# A helical minibinder against Thoeris protein ThsB

The starting design is an 83-residue minibinder that lays its first two helices against a mostly helical patch on its target, the Thoeris protein ThsB TIR-like domain-containing protein from Bacillales.

Target: MGKKVFVSYKSEPEDTRYKNLLVAWSENDNGYFDIKFNDMSVGVSINSENANYIKSVIKNRIKESSVFLILVGKNTHNSDWCKWEIDKAVELGKKIVAVKINKSYTPPANLYGIGAEWAMSFTYDAIKKALDS

Starting design: MKEENDKKMKLADALLDSAKYFKKEAKNDPELKEQVKEYVQAILDVSLAFEPEFKKEDPNSKYYKKIVKNIKKLKKVKEKLNQ

The predicted pose of the binder on its target:
């Protein structure tokens, strides 16, 4: 049975395409990864009344995972949903893996000082090393 | 299984579309072009891993025929990125 990985990402064209590559690797790795991700928050403000149900579902999905993995895209540092999901993963005591899509991209501020394992590039080996550490 | 192959082929199709998308975005951006070369190689590697699985299961299947076509198109994208 592979690692149950919750993938947090901002739903932008670049980030989504990298998430799809990660999912494809999970299909090709004999069950090393069991990827879960969330797109329920797309188009929904985290401060809206409709967000409470979505937050409950996301929290449960993070709780069920063994690893919280965040893709750091160009605008991830401004994503209220990604920042909230990081805070929940820390609250739930999850292993945090942070993957930079590009080494020059700025992570969300709350990703620092929490003991995250970092992949500084989007490569299979860097990500696997971070997941295995 | 049929559902597993559908999922893999859907992913392969999405990744080919992504290779074409990023090739366009990289056209006038040298830093992005280097990142895209790595991305395109990674999806080519995944597609090359799917190909023998589809072939072994059924070499006359739509999955095998389609993944072979996708690989050919990915190689062409890779060539254009190196020009």
């Amino acid at each position: 049975m592979g690692k149950k990985v919750f993938v947090s990402y901002k739903s932008e064209p670049e980030d989504t395409r990298y998430k799809n590559l990660l999912v494809a690797w999970s299909e090709n790795d004999n069950g090393y990864f069991d990827i879960k991700f969330n797109d329920m928050s797309v188009g929904v403000s985290i401060n809206s009344e409709n967000a409470n149900y979505i937050k409950s579902v996301i929290k449960n999905r993070i709780k069920e995972s063994s690893v919280f993995l965040i893709l750091v895209g160009k605008n991830t540092h401004n994503s209220d949903w990604c920042k909230w999901e990081i805070d929940k993963a820390v609250e739930l005591g999850k292993k945090i893996v942070a993957v930079k899509i590009n080494k020059s991209y700025t992570p969300p501020a709350n990703l620092y000082g929490i003991g995250a394992e970092w992949a500084m590039s989007f490569t299979y080996d860097a990500i696997k090393k971070a997941l295995d550490s | 299984m049929k559902e597993e192959n559908d999922k893999k082929m859907k992913l392969a199709d999405a990744l080919l579309d992504s290779a074409k998308y990023f090739k366009k975005e990289a056209k006038n951006d040298p830093e992005l072009k280097e990142q895209v070369k790595e991305y395109v190689q990674a999806i080519l590697d995944v597609s090359l891993a799917f190909e023998p699985e589809f072939k072994k299961e059924d070499p006359n299947s739509k999955y095998y025929k389609k993944i072979v076509k996708n690989i050919k198109k990915l190689k062409k994208v890779k060539e254009k990125l190196n020009q």

All structures and outcomes here come from computed predictions of the interface, not from measurements.

On binder helix 1, L11, L15 and F22 cover a stretch from target E14 to A24, while K7 and D17 form salt bridges with target E27 and R17, respectively. On helix 2, Y39, A42 and V46 rest on a hydrophobic surface that includes target Y18, L21, A24 and W25. Every change is made to the binder, starting from the running best.

## Helix 2 and the hydrophobic surface

Trial 1. What does Q35M + A49V do?

Prediction: Predicted binding is far weaker. Binder Q35 hydrogen-bonds to target E14, Y18 and N102, whereas binder A49 only grazes target N28. Methionine cannot replace those bonds, which may matter, but the variant cannot be placed reliably.

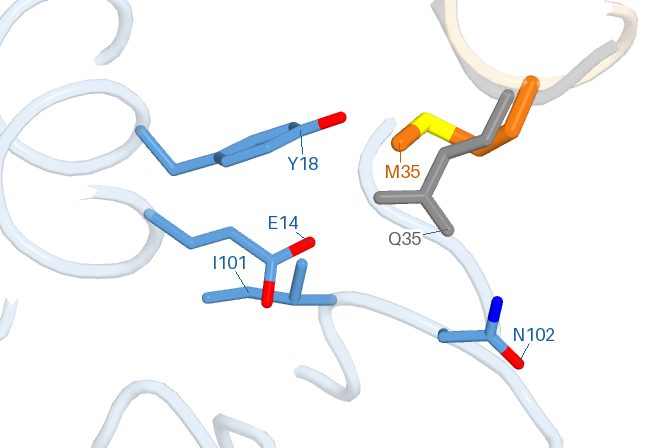
Q35M overlaid on the earlier pose near target E14, Y18, I101 and N102, with the old side chain gray, the new one orange and target residues blue. Here and below, any dashes link polar atoms that lie close in one sampled model; the discussion ignores those that don't recur across predictions.

Trial 2. How does Y39F + D45G fare?

Prediction: It comes out behind in the prediction. Binder F39 lies against target Y18, L21, W25 and F122 but lacks the hydroxyl that bonds Y39 to the backbone of target R17. Binder K7 and K8 also lose target E27. Glycine at 45 adds little contact and may loosen the helix.

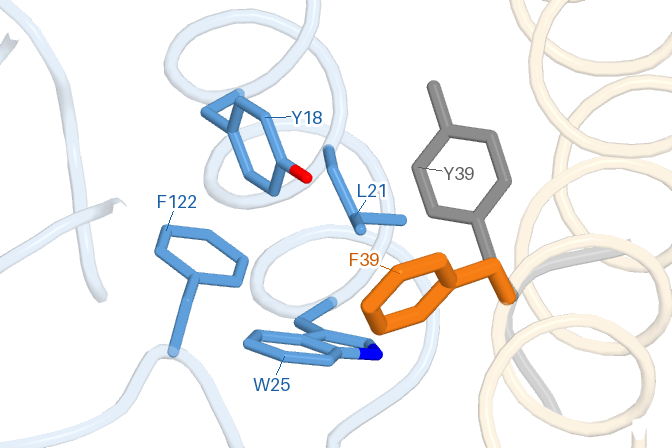
Y39F among target Y18, L21, W25 and F122, with the old binder overlaid on the new pose.

Trial 3. What follows from K8R + A42W?

Prediction: The pair is predicted to be very harmful. Binder K8 rests on target E27 and binder A42 on target L21, but the variant's placement is uncertain. Tryptophan may be too bulky for the space alanine occupies.

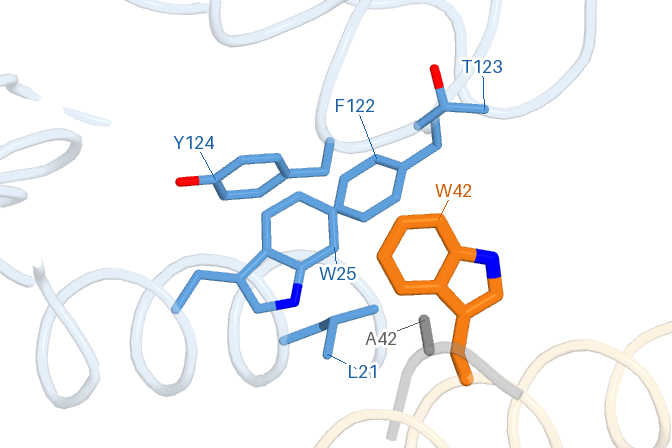
A42W with target L21, W25, F122, T123 and Y124.

## Around target R17 and E27

Trial 4. How does S18D + A49T compare?

Prediction: Predicted binding is reduced. Binder D18 replaces serine's hydrogen bond to target R17 with a salt bridge and also bonds to target N20, while binder T49 bonds to target N28. However, binder K8 loses target E27 and binder L11 loses target V23, so the new polar contacts may come at the cost of packing.

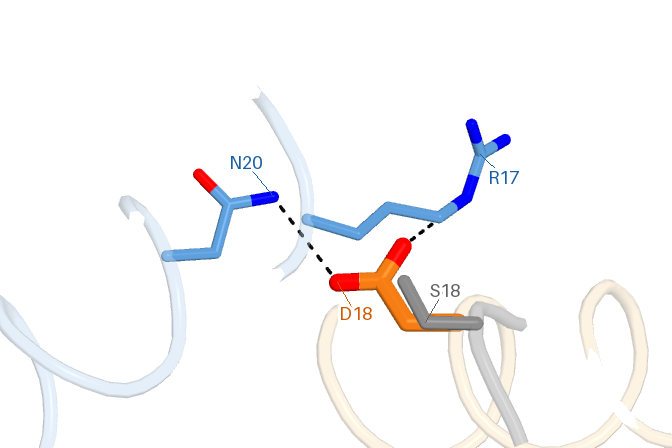
S18D beside target R17 and N20.

Trial 5. What happens with K7R + L32M?

Prediction: Predicted binding is stronger, and this becomes the running best. Binder R7 keeps the salt bridge to target E27, though not lysine's packing, and binder M32 now brushes target Y18. Binder E4 no longer sits near target E27, which may ease repulsion between the two acids.

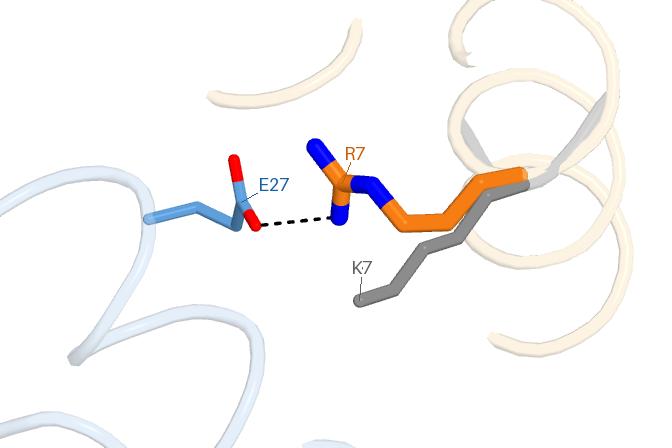
K7R beside target E27, with the old binder overlaid on the new pose.

## The binder's aromatic side chains

Trial 6. What is the effect of E38D + Y39F?

Prediction: This variant comes out far behind in the prediction. In the running best, Y39 now hydrogen-bonds to the backbone of target F122. Binder F39 loses that bond and the packing against target W25 and F122, lying on target R17, Y18 and L21. Neither acid at binder position 38 makes lasting contact, so the missing hydroxyl is the likelier cause.

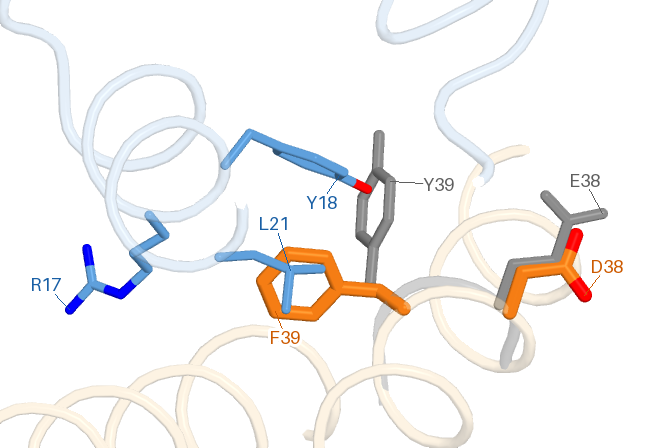
E38D + Y39F with target R17, Y18 and L21, the old binder overlaid on the new pose.

Trial 7. Where does Y21M + F50L land?

Prediction: It comes out ahead in the prediction, and both changes are carried forward. Binder M21 stays against target R17 but gives up tyrosine's contacts with target E14, and binder L50 loses a faint touch on target E27. Binder E25 gains a salt bridge to target R17 and a hydrogen bond to target Y18, and binder S18 bonds to target N20. These gains may outweigh the loss of binder R7's salt bridge.

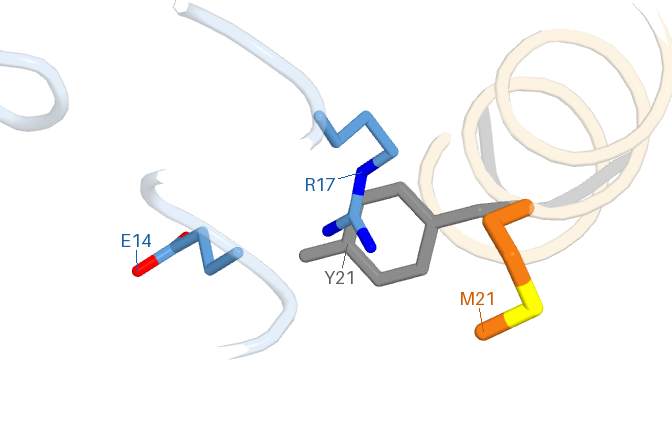
Y21M beside target E14 and R17.

## Along the face of helix 2

Trial 8. What does Q35L + V46L do?

Prediction: Predicted binding is greatly reduced. In the running best, Q35 bonds to the backbone of target F122, and binder V46 fits against target A24 and E27. The variant has no dependable placement. A lost polar group, crowding by the larger leucine at 46, or both could be responsible.

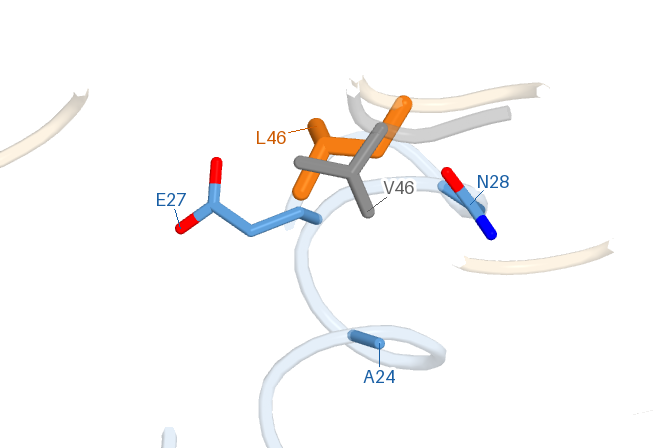
V46L overlaid on the earlier pose near target A24, E27 and N28.

Trial 9. How does Y39F + E53K fare?

Prediction: Predicted binding is weaker. Binder F39 preserves the packing against target Y18, L21 and W25 but drops the bond to target F122. Binder position 53 stays off the target, which again points toward the hydroxyl without isolating it.

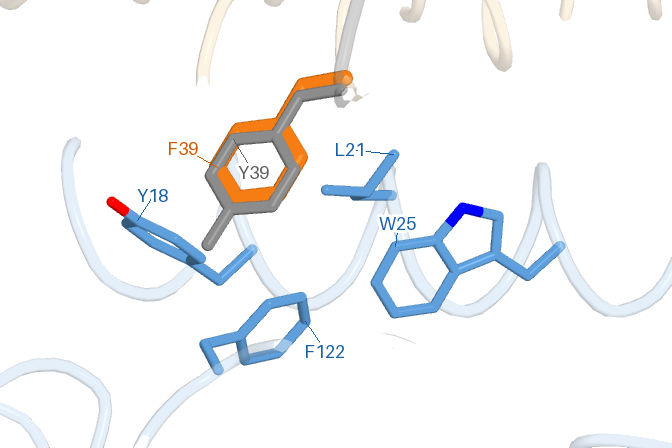
Y39F among target Y18, L21, W25 and F122.

## From target E14 to N28

Trial 10. What follows from E25Y + D45S?

Prediction: Together they are predicted to be very harmful. Binder Y25 hydrogen-bonds to target R17 but loses glutamate's salt bridge and its bond to target Y18. Binder position 45 still only skims target N28, and binder L11, S18 and V46 each lose a contact. The negative charge at 25 seems worth keeping, even near target E14.

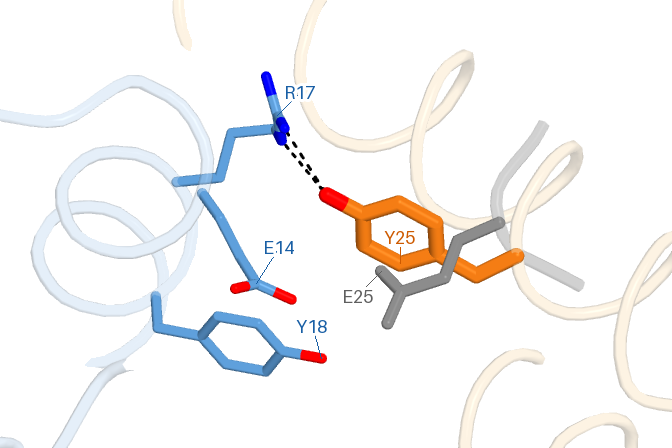
E25Y with target E14, R17 and Y18.

Trial 11. How does L11M + A42I compare?

Prediction: It comes out behind in the prediction. Binder M11 keeps leucine's contacts, and binder I42 adds packing against target A24 and W25. Yet binder Y39 loses target W25, and binder E25 and V46 lose hydrogen bonds. The branched side chain may disturb the surrounding fit.

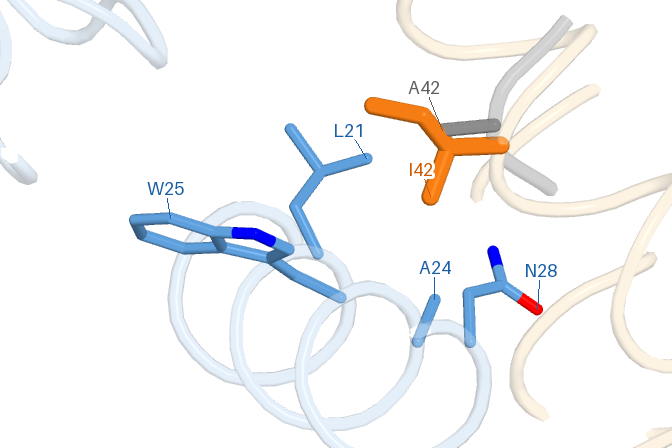
A42I with target L21, A24, W25 and N28.

Trial 12. What happens with M21Y + A42G?

Prediction: Predicted binding is much weaker. Binder Y21 regains its bond to target E14, and the salt bridges of binder R7 and D17 return. Meanwhile binder E25 loses target R17 and Y18, and binder S18 loses target N20, suggesting two competing arrangements. Binder G42 retains the backbone hydrogen bond with target N28 but may destabilize its helix.

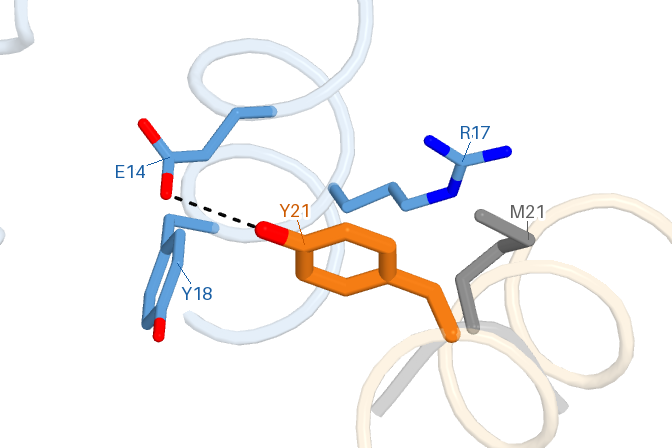
M21Y with target E14, R17 and Y18.

## Opposite target N20

Trial 13. What is the effect of A14L + M32I?

Prediction: Predicted binding is sharply reduced. Binder L14, like alanine, hardly reaches target N20, and binder I32 loses methionine's light touch on target Y18. These small differences do not explain so large a drop.

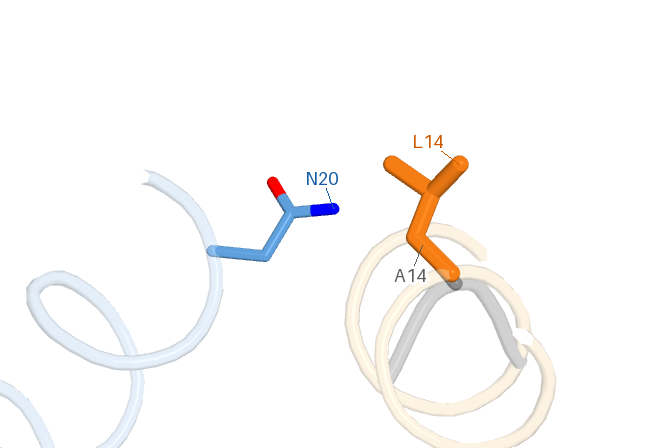
A14L beside target N20.

Trial 14. Where does A14K + D45N land?

Prediction: Predicted binding is essentially unchanged, and the running best stays. Binder K14 settles against target N20, while binder N45, like aspartate, grazes target N28. Position 14 appears to have room for a long, flexible side chain.

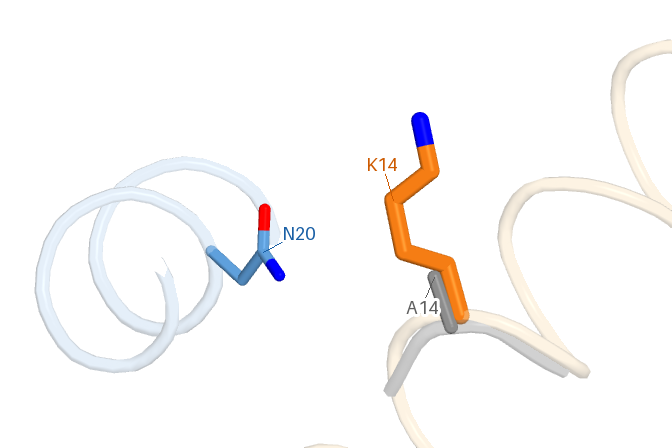
A14K beside target N20.

## The periphery and the center

Trial 15. What does E4R + K80E do?

Prediction: These charge reversals are predicted to be harmful. Neither position engages the target steadily, before or after, and binder Y39 gains packing against target F122. The contacts leave the result unexplained.

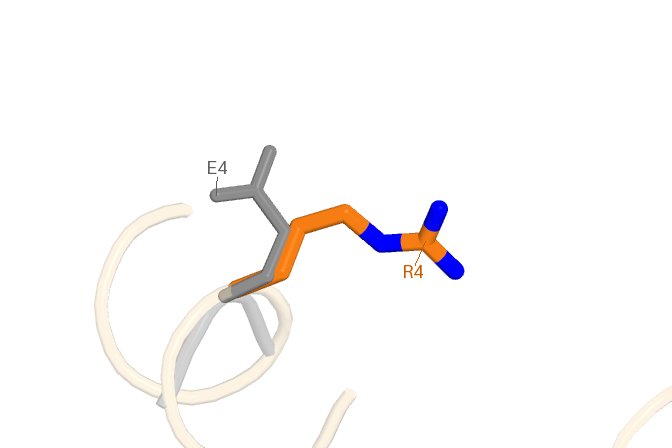
E4R, with no target residue close enough to draw.

Trial 16. How does F22S + V46M fare?

Prediction: It comes out far behind in the prediction. Binder F22 covers target R17, Y18 and L21, and binder V46 meets target A24 and E27, but the variant cannot be positioned with confidence. Serine probably leaves a gap, and methionine may not fit in valine's place.

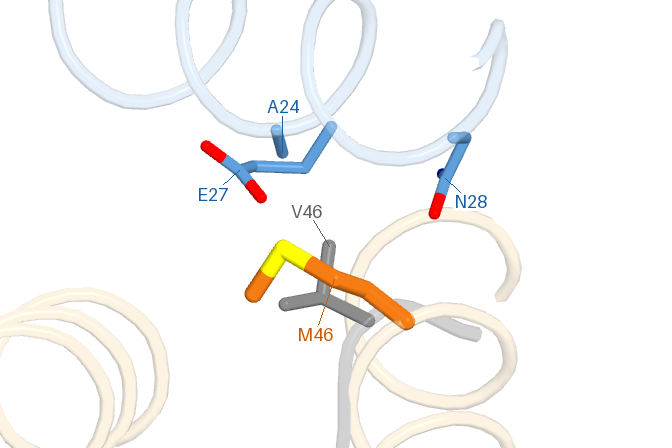
V46M overlaid on the earlier pose near target A24, E27 and N28.

## The whole interface

The overall best carries K7R + Y21M + L32M + F50L. Its interface is modelled confidently, and its predicted binding is far stronger than the starting design's.

Best design: MKEENDRKMKLADALLDSAKMFKKEAKNDPEMKEQVKEYVQAILDVSLALEPEFKKEDPNSKYYKKIVKNIKKLKKVKEKLNQ

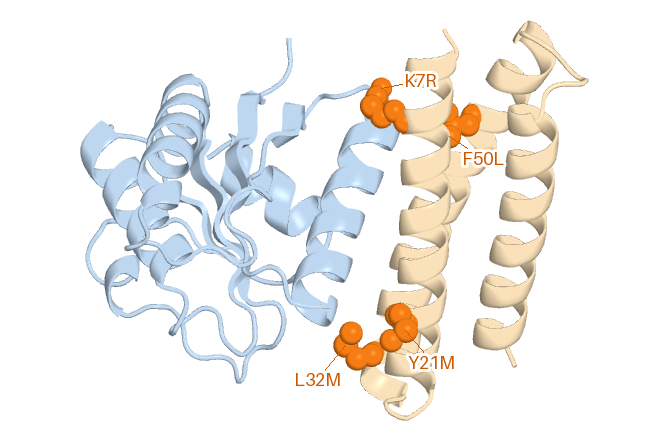
The whole final complex, with the target pale blue, the binder pale orange and side chains that differ from the start as orange spheres.

Because the changes come in pairs, preferences at single positions are inferences. The predictions favor an aromatic center, with binder F22 and Y39 over target Y18 and L21, and tyrosine's hydroxyl available to the backbone of target F122. Binder L11 and L15 extend the hydrophobic contact, while compact A42 and V46 suit the close approach to target N28.

Around that center, they favor polar binder residues: E25 for target R17 and Y18, S18 for target N20, and Q35 for the backbone of target F122. Flexible binder M21 against target R17 appears to suit this arrangement. They disfavor designs that remove the hydroxyl at binder position 39, the ring at 22, the charge at 25 or the amide at 35, add bulk at 42 or 46, or put glycine into helix 2.